# Reshaping a minibinder for a Dabb family protein

The target is a Dabb family protein from Citrobacter freundii, and the sequence used may be just one domain of it.

Target sequence: MIRHIVFLSLRKEISKRSVECLMRYFEYVANNVEGCMGFEWGENICNEDVRAGYTHCVVISFRSLIAKETYLILDEHQKLSARLRMAASDIAVADIDVSNVI

Starting binder, 94 residues: SIPRLRRRLERFNREVARAQREGIVSGSLVAVQRGVSRRFENITDAYEAGEMSEALALRALTVLADQMRILREAIERARATGNPIPANYGWLLA

Computed backbone of the complex, before any changes:
């Protein structure tokens, strides 16, 4: 299972409603992949001194590396990428391979 | 074809290395270049293992090639202006 983790520095001019619309679209794109196992997002609640300016985080769980690569090639993902480029001043991405834990 | 796309990746990697020696590429762009190479390997390995169809692999590698083109154009602009690239490219991978 792959955790696709996206930290976002969303521009402060973006309203809460616009953030929610962006996150709904983000989720819509992720759910177009059969191997999408889950989608979560939230505001970063860490102290500003330690959060490195990231305001929000998205976590998408994929069954496999192949599912994540399929997500990245969707036409809808290209549209999502353009929206994220406009909405965020910085974006950090991490992909982790998580072992099954009993 | 996958061999042609691999030659484009190799050319891209050489161009990033050259730009880094010239001082016009940030560490964050080098990290993106390393990620491009890893994704190329992951896609080709999945195809060779029979886990990904040729059609899907070619589509994935073609999208990756477009990302390489965007980064090469950013390097060319930085070279022309004499200014380093300060841009974040994380939106490509989100």
């Amino acid at each position: 299972m792959i955790r696709h983790i996206v930290f976002l520095s969303l521009r402060k001019e973006i309203s809460k409603r616009s953030v929610e619309c962006l996150m709904r679209y983000f989720e819509y794109v992720a759910n177009n992949v059969e191997g999408c196992m889950g989608f979560e997002w939230g505001e970063n609640i860490c102290n500003e001194d330690v959060r490195a300016g990231y305001t929000h985080c998205v976590v998408i769980s994929f069954r496999s590396l192949i599912a994540k690569e399929t997500y990245l090639i969707l036409d809808e993902h290209q549209k999502l990428s353009a929206r994220l480029r406009m909405a965020a001043s910085d974006i950090a991405v991490a992909d982790i391979d998580v072992s099954n834990v009993i | 074809s996958i061999p042609r796309l691999r030659r484009r990746l190799e050319r891209f990697n050489r161009e990033v290395a050259r730009a880094q020696r010239e001082g016009i590429v940030s560490g964050s762009l080098v990290a993106v270049q390393r990620g491009v190479s890893r994704r190329f390997e992951n896609i080709t390995d999945a195809y060779e293992a029979g886990e990904m169809s040729e059609a899907l692999a070619l589509r994935a590698l073609t999208v990756l090639a477009d990302q390489m083109r965007i980064l090469r154009e950013a390097i060319e602009r930085a070279r022309a202006t004499g200014n380093p690239i300060p841009a974040n490219y994380g939106w490509l991978l989100a």

The site has a helical face, including target Leu65, Ile66, Glu69 and Ile73, which meets the binder's second and third helices. The binder's C-terminal loop, or tail, reaches target Ser81 and Arg85 on a helix and His4, Val6, Asp90 and Val93 on strands.

Every structure and binding effect described here is computed, not measured. Each variant is made from, and compared with, the parent sequence, meaning the best design so far. All mutations are in the binder.

## Loops at the rim

With p.Glu51Lys, the predicted association with the target seems to hold. The loop glutamate rests against target Ile66, whereas lysine only grazes it. Neither charge has an evident partner, and the parent stays.

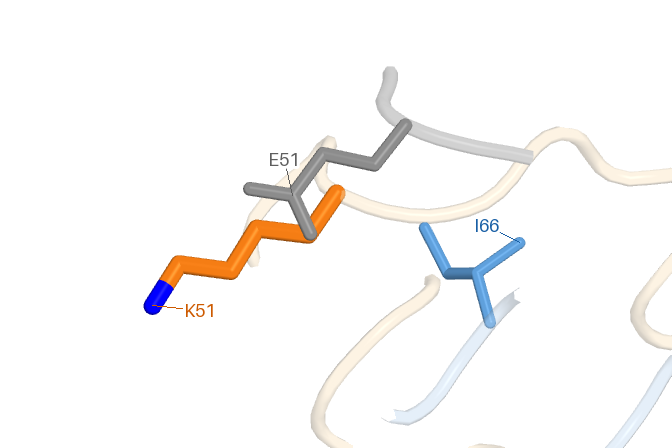
Binder p.Glu51Lys beside target Ile66, with the old side chain gray, the new one orange and target residues blue. Each close-up shows one of several predicted models, with close polar atoms joined by dashes; only those that persist from model to model count as bonds in the text.

Judged against the parent sequence, the p.Ile85Asp variant's modelled hold on the target is firmer. Neither side chain at this loop position makes a lasting target contact, although binder Arg39 now leans on target Leu72. The benefit is presumably indirect, and Asp85 is carried forward.

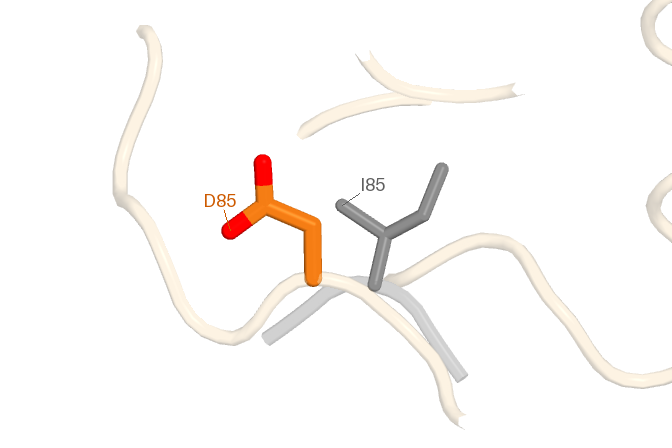
Binder p.Ile85Asp, with no target residue near enough to draw.

With p.Glu51Arg in place, predicted binding stays level. Glutamate and arginine both merely brush target Ile66 here, which may be why the charge matters little. Glu51 remains.

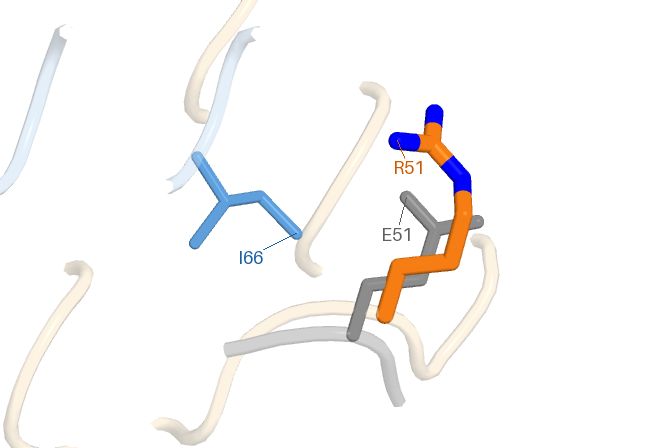
Binder p.Glu51Arg beside target Ile66.

## The tail near target Asp90 and Ser81

In this model, p.Asn88Gly appears to leave the binder no better or worse at binding. Asparagine lies against target Asp90 and hydrogen-bonds to it and to the backbone of target Ile91. Glycine gives all this up, suggesting that those bonds add little overall. The parent is unchanged.

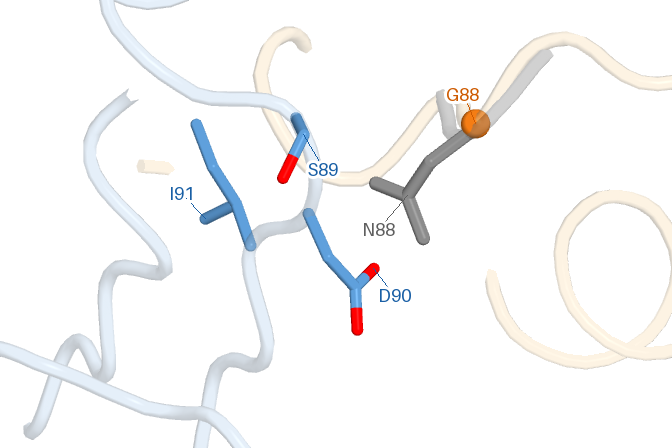
Binder p.Asn88Gly with target Ser89, Asp90 and Ile91.

With p.Asn88Asp, the computed association seems to improve. Aspartate still touches target Asp90, but loses both hydrogen bonds and puts two negative charges close together, so local chemistry does not explain the gain. Binder Leu93 picks up contact with target Val93, hinting that the tail settles differently. Asp88 joins the parent sequence.

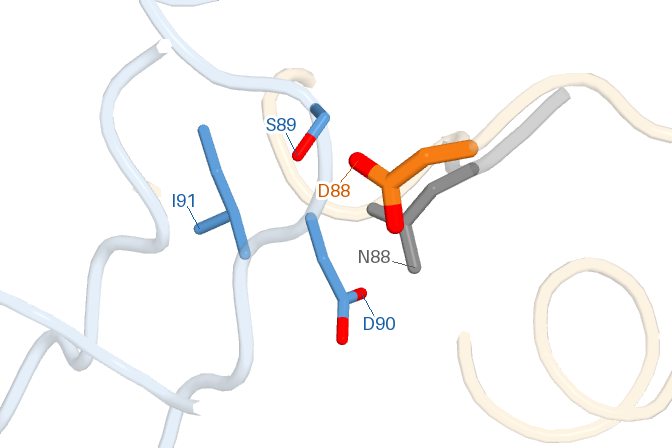
Binder p.Asn88Asp with target Ser89, Asp90 and Ile91.

Compared with that parent, the p.Trp91Tyr variant's predicted hold is far looser. Tyrosine keeps tryptophan's backbone hydrogen bond to target Ser81 and its contacts with Ser81 and Arg85, and even adds a hydrogen bond to Arg85. Binder Leu93 also gains a backbone bond to target His4.

However, binder Asp88 leaves target Asp90, binder Ala94 leaves target Val6, and binder Arg77 approaches the like-charged target Arg85. The cost may lie in this rearrangement more than in tyrosine itself. Trp91 stays for now.

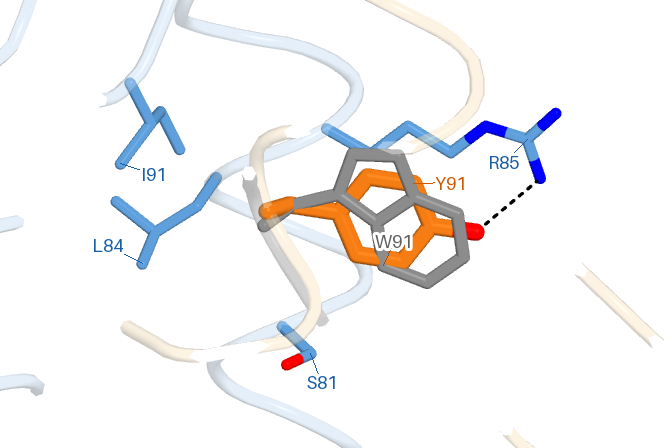
Binder p.Trp91Tyr with target Ser81, Leu84, Arg85 and Ile91.

## Helix 2 and the loop after it

With p.Leu29Pro in place, predicted binding falls sharply, and the binder can no longer be placed reliably on the target. Leu29 has no stable target contact, but it lies in helix 2. Proline lacks the backbone NH that helical hydrogen bonding uses, so it plausibly disturbs the fold. The mutation is dropped.

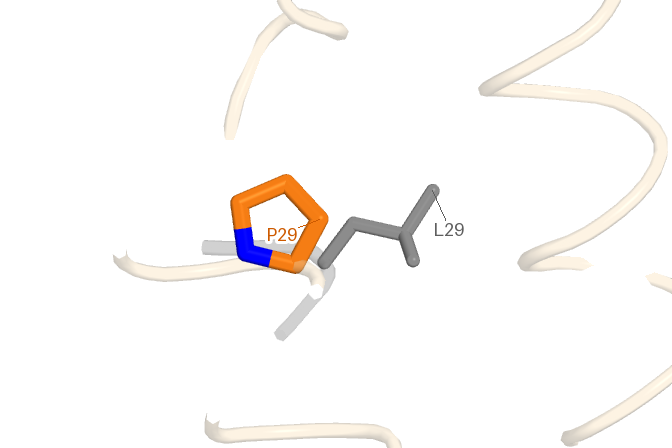
Binder p.Leu29Pro, with no target residue within drawing range.

In this model, p.Arg39Ser appears to leave the binder better at binding. Arginine forms a salt bridge with target Glu69 and touches Leu72, while serine simply hydrogen-bonds to Glu69. Binder Asn42, about a turn along the helix, now also touches and hydrogen-bonds to that glutamate, so the smaller side chain may let the helix sit more snugly.

Binder Glu51 takes over from Met52 against target Ile66, and binder Leu93 loses target Val93. Ser39 is carried forward.

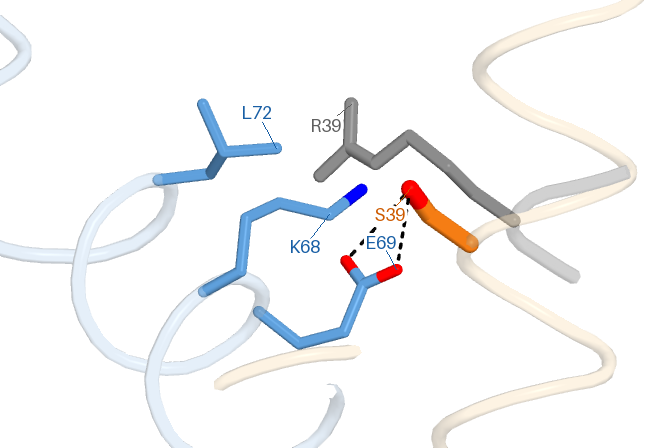
Binder p.Arg39Ser with target Lys68, Glu69 and Leu72.

With p.Glu51Lys on this new parent, the modelled association seems to deteriorate greatly. Lysine lies against target Ile66 just as glutamate does, so that contact offers no explanation. Farther away, binder Asp88 loses target Asp90, binder Trp91 loses target Leu84, and binder Arg77 nears target Arg85. A mutation that is neutral in one background can thus be costly in another. Glu51 is retained.

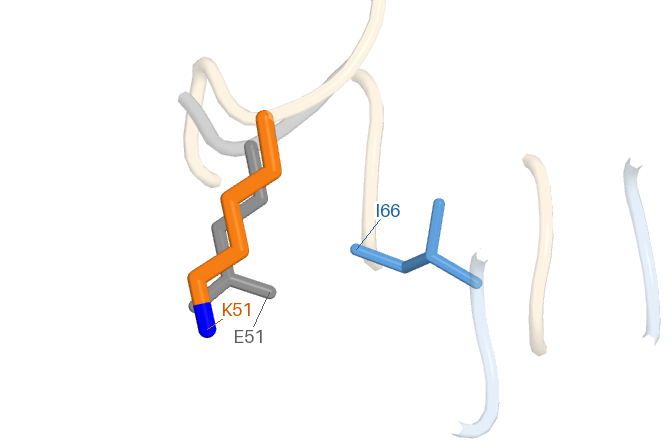
Binder p.Glu51Lys next to target Ile66.

## Target Ile73, Glu69 and Asp90

Set against the parent sequence, the variant combining p.Arg59Thr, p.Asp88Asn and p.Trp91Tyr has a predicted hold that is neither firmer nor looser. In helix 3, threonine gives up arginine's contact with target Ile73 and its salt bridge to target Asp75. Asn88 replaces a like-charge pairing with a hydrogen bond to target Asp90. Tyr91 keeps target Ser81 and Arg85 but loses Leu84. Gains and losses may cancel, and the combination is not adopted.

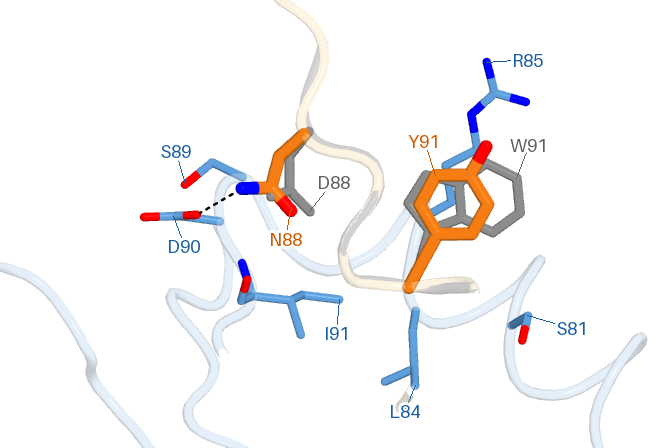
Binder p.Trp91Tyr and p.Asp88Asn with target Ser81, Leu84, Arg85, Ser89, Asp90 and Ile91.

With p.Ile43Ala in place, computed binding falls steeply, and no dependable bound arrangement emerges. Ile43, in helix 2, only skims target Glu69, which seems too little to account for the loss. Its branched, nonpolar side chain may support the binder's own packing in a way alanine cannot. Ile43 stays.

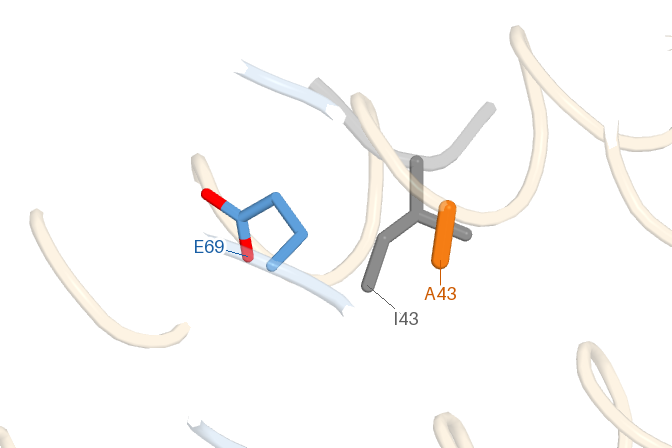
Binder p.Ile43Ala beside target Glu69.

In this model, p.Asp88Asn alone appears to leave the binder no better or worse at binding. Asparagine removes the like-charge pairing and restores hydrogen bonds to target Asp90 and the Ile91 backbone. Aspartate's earlier advantage therefore seems to depend on context, but Asp88 remains in the parent.

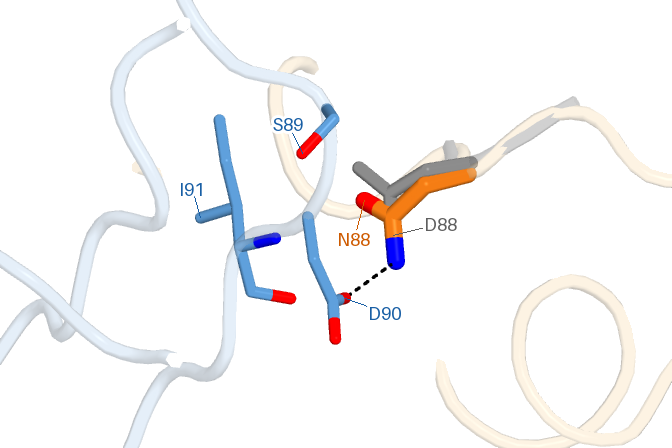
Binder p.Asp88Asn with target Ser89, Asp90 and Ile91.

## Helix 3 and the tail

With p.Gln67Tyr, p.Pro86Asp and p.Trp91Tyr together, the predicted association seems to improve. Gln67, in helix 3, has no lasting target contact, whereas tyrosine reaches the backbone of target Leu72 and hydrogen-bonds to it. Binder position 86 makes no persistent contact as either residue. Tyr91 preserves tryptophan's backbone bond to target Ser81 and its packing against Ser81, Leu84 and Arg85.

The new hydrogen bond is a plausible contributor, but no variant isolates it. All three mutations enter the parent sequence.

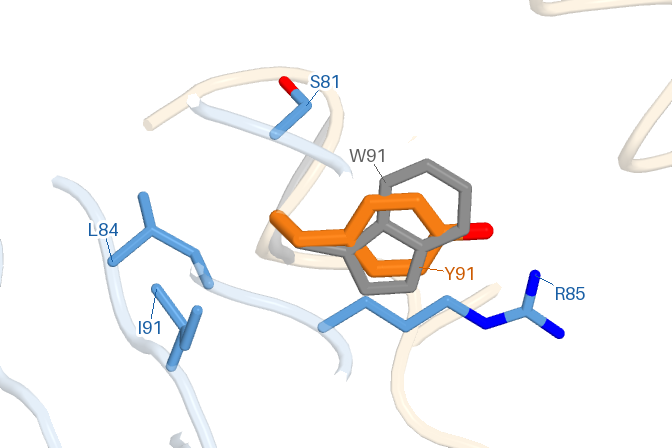
Binder p.Trp91Tyr with target Ser81, Leu84, Arg85 and Ile91.

Relative to this parent, the variant with p.Leu56Asp, p.Tyr91Phe and p.Leu92Gln has a much looser modelled hold, and its position on the target is uncertain. Two leucines become polar: Leu56, in helix 3, lightly touches target Ile73, and Leu92 lightly touches target His77 and Ser81. Phenylalanine removes the hydroxyl from the ring beside target Leu84 and Arg85. Lost nonpolar packing could be responsible, but the effects cannot be separated. The parent stands.

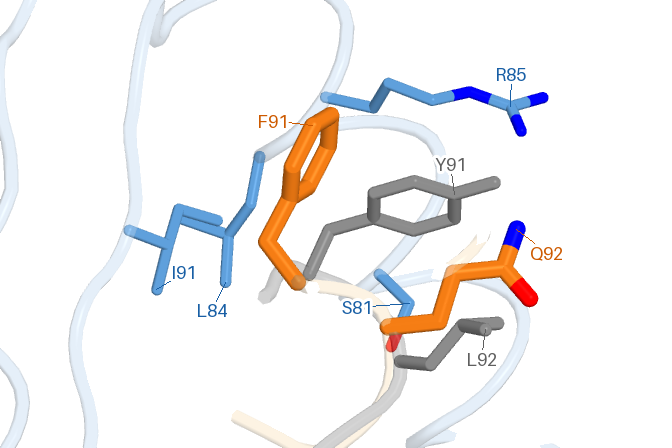
Binder p.Tyr91Phe and p.Leu92Gln with target Ser81, Leu84, Arg85 and Ile91.

With p.Val63Trp in place, predicted binding falls a long way. Valine, in helix 3, nestles against target Ile73, and tryptophan keeps that contact while extending to target Gln78. The large ring may crowd a spot suited to a compact side chain, despite touching more of the target. Val63 is kept.

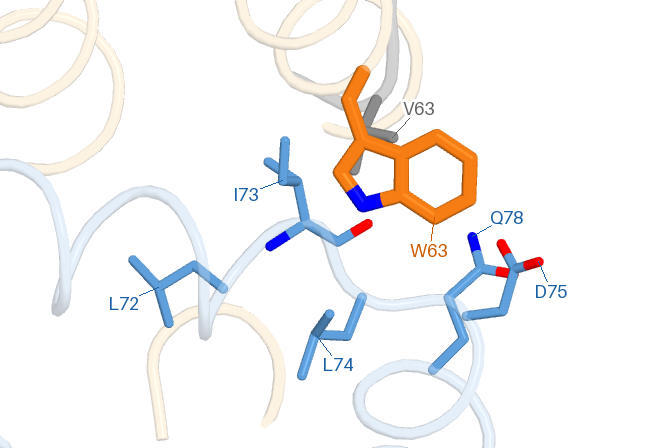
Binder p.Val63Trp with target Leu72, Ile73, Leu74, Asp75 and Gln78.

In this model, p.Leu92Arg appears to leave the binder much worse at binding, with no trustworthy placement. Leucine's contacts with target His77 and Ser81 are faint, so they explain little. Both variants that put a polar residue here fare poorly, suggesting that leucine may help organize the tail. Leu92 stays.

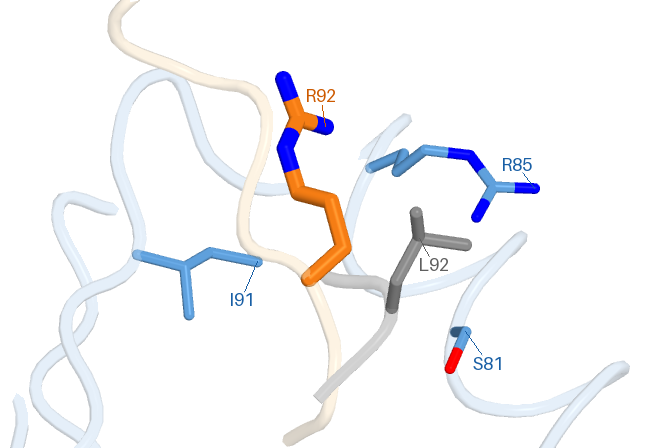
Binder p.Leu92Arg with target Ser81, Arg85 and Ile91.

With p.Tyr67Gln, p.Gly90Arg and p.Tyr91Trp together, the computed association seems to deteriorate severely. Gln67 loses the hydrogen bond to target Leu72. Where binder Gly90 only grazes target Ile91 and Val93, arginine forms a salt bridge with target Asp90, rests on Ile91 and hydrogen-bonds to its backbone. Trp91 keeps the Ser81 backbone bond and its contacts with Leu84 and Arg85, but shifts toward target residues 88 to 91.

Meanwhile, binder Asp88 loses target Asp90 and Ile91, and binder Ala94 loses target Val6. The new contacts may come at the price of displacing the tail, though no single mutation can be blamed. The parent is retained.

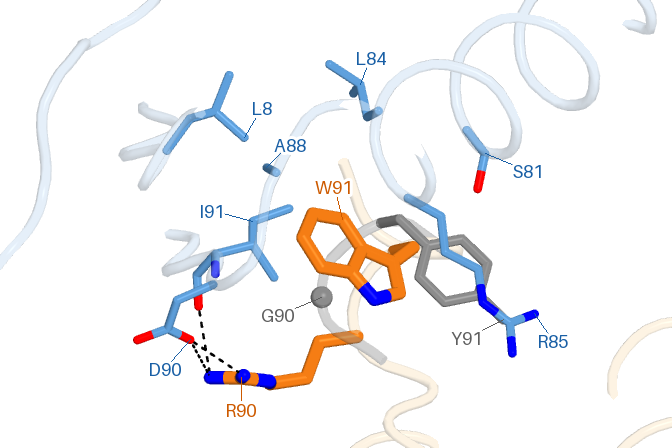
Binder p.Tyr91Trp and p.Gly90Arg with target Leu8, Ser81, Leu84, Arg85, Ala88, Asp90 and Ile91.

## The whole interface

The best design carries p.Arg39Ser, p.Gln67Tyr, p.Ile85Asp, p.Pro86Asp, p.Asn88Asp and p.Trp91Tyr. It is predicted to bind far better than the starting design, and its interface is modelled with confidence.

Final sequence: SIPRLRRRLERFNREVARAQREGIVSGSLVAVQRGVSRSFENITDAYEAGEMSEALALRALTVLADYMRILREAIERARATGNPDDADYGYLLA

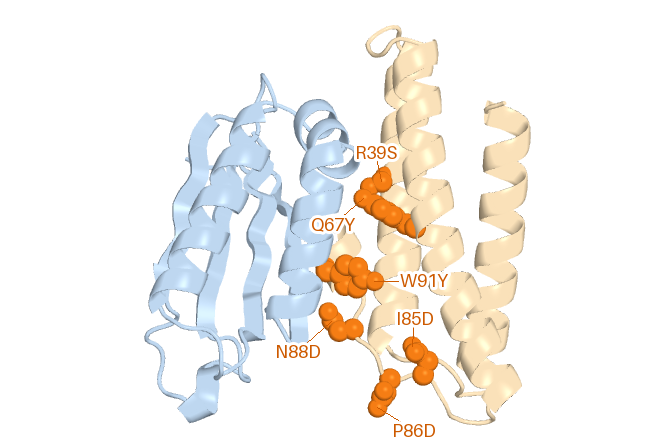
The whole final complex, with the target pale blue, the binder pale orange and side chains that differ from the start as orange spheres.

On the helical face, the predictions favor small, neutral hydrogen-bonding partners for target Glu69, supplied by binder Ser39 and Asn42, with Ile43 kept alongside. Compact nonpolar residues suit the target's isoleucines: binder Ala46 meets Ile66, while Ala60 and Val63 meet Ile73. Binder Glu51 is the safer choice beside Ile66. Tyr67 bonds to the target Leu72 backbone, although its benefit is seen only in combination.

In the tail, the predictions favor an aromatic residue at binder position 91 against target Ser81, Leu84 and Arg85, with the choice of tyrosine or tryptophan depending on context. Binder Leu93 and Ala94 supply backbone bonds to target His4, and Ala94 also engages Tyr71 and Val6. Aspartate is favored at binder position 85, away from the target, and either aspartate or asparagine serves at 88 once Ser39 is present.

The predictions argue against proline at binder position 29, alanine at 43, tryptophan at 63 and arginine at 92. They also caution against adding a hydrogen bond or salt bridge when the rest of the tail loses contacts in exchange.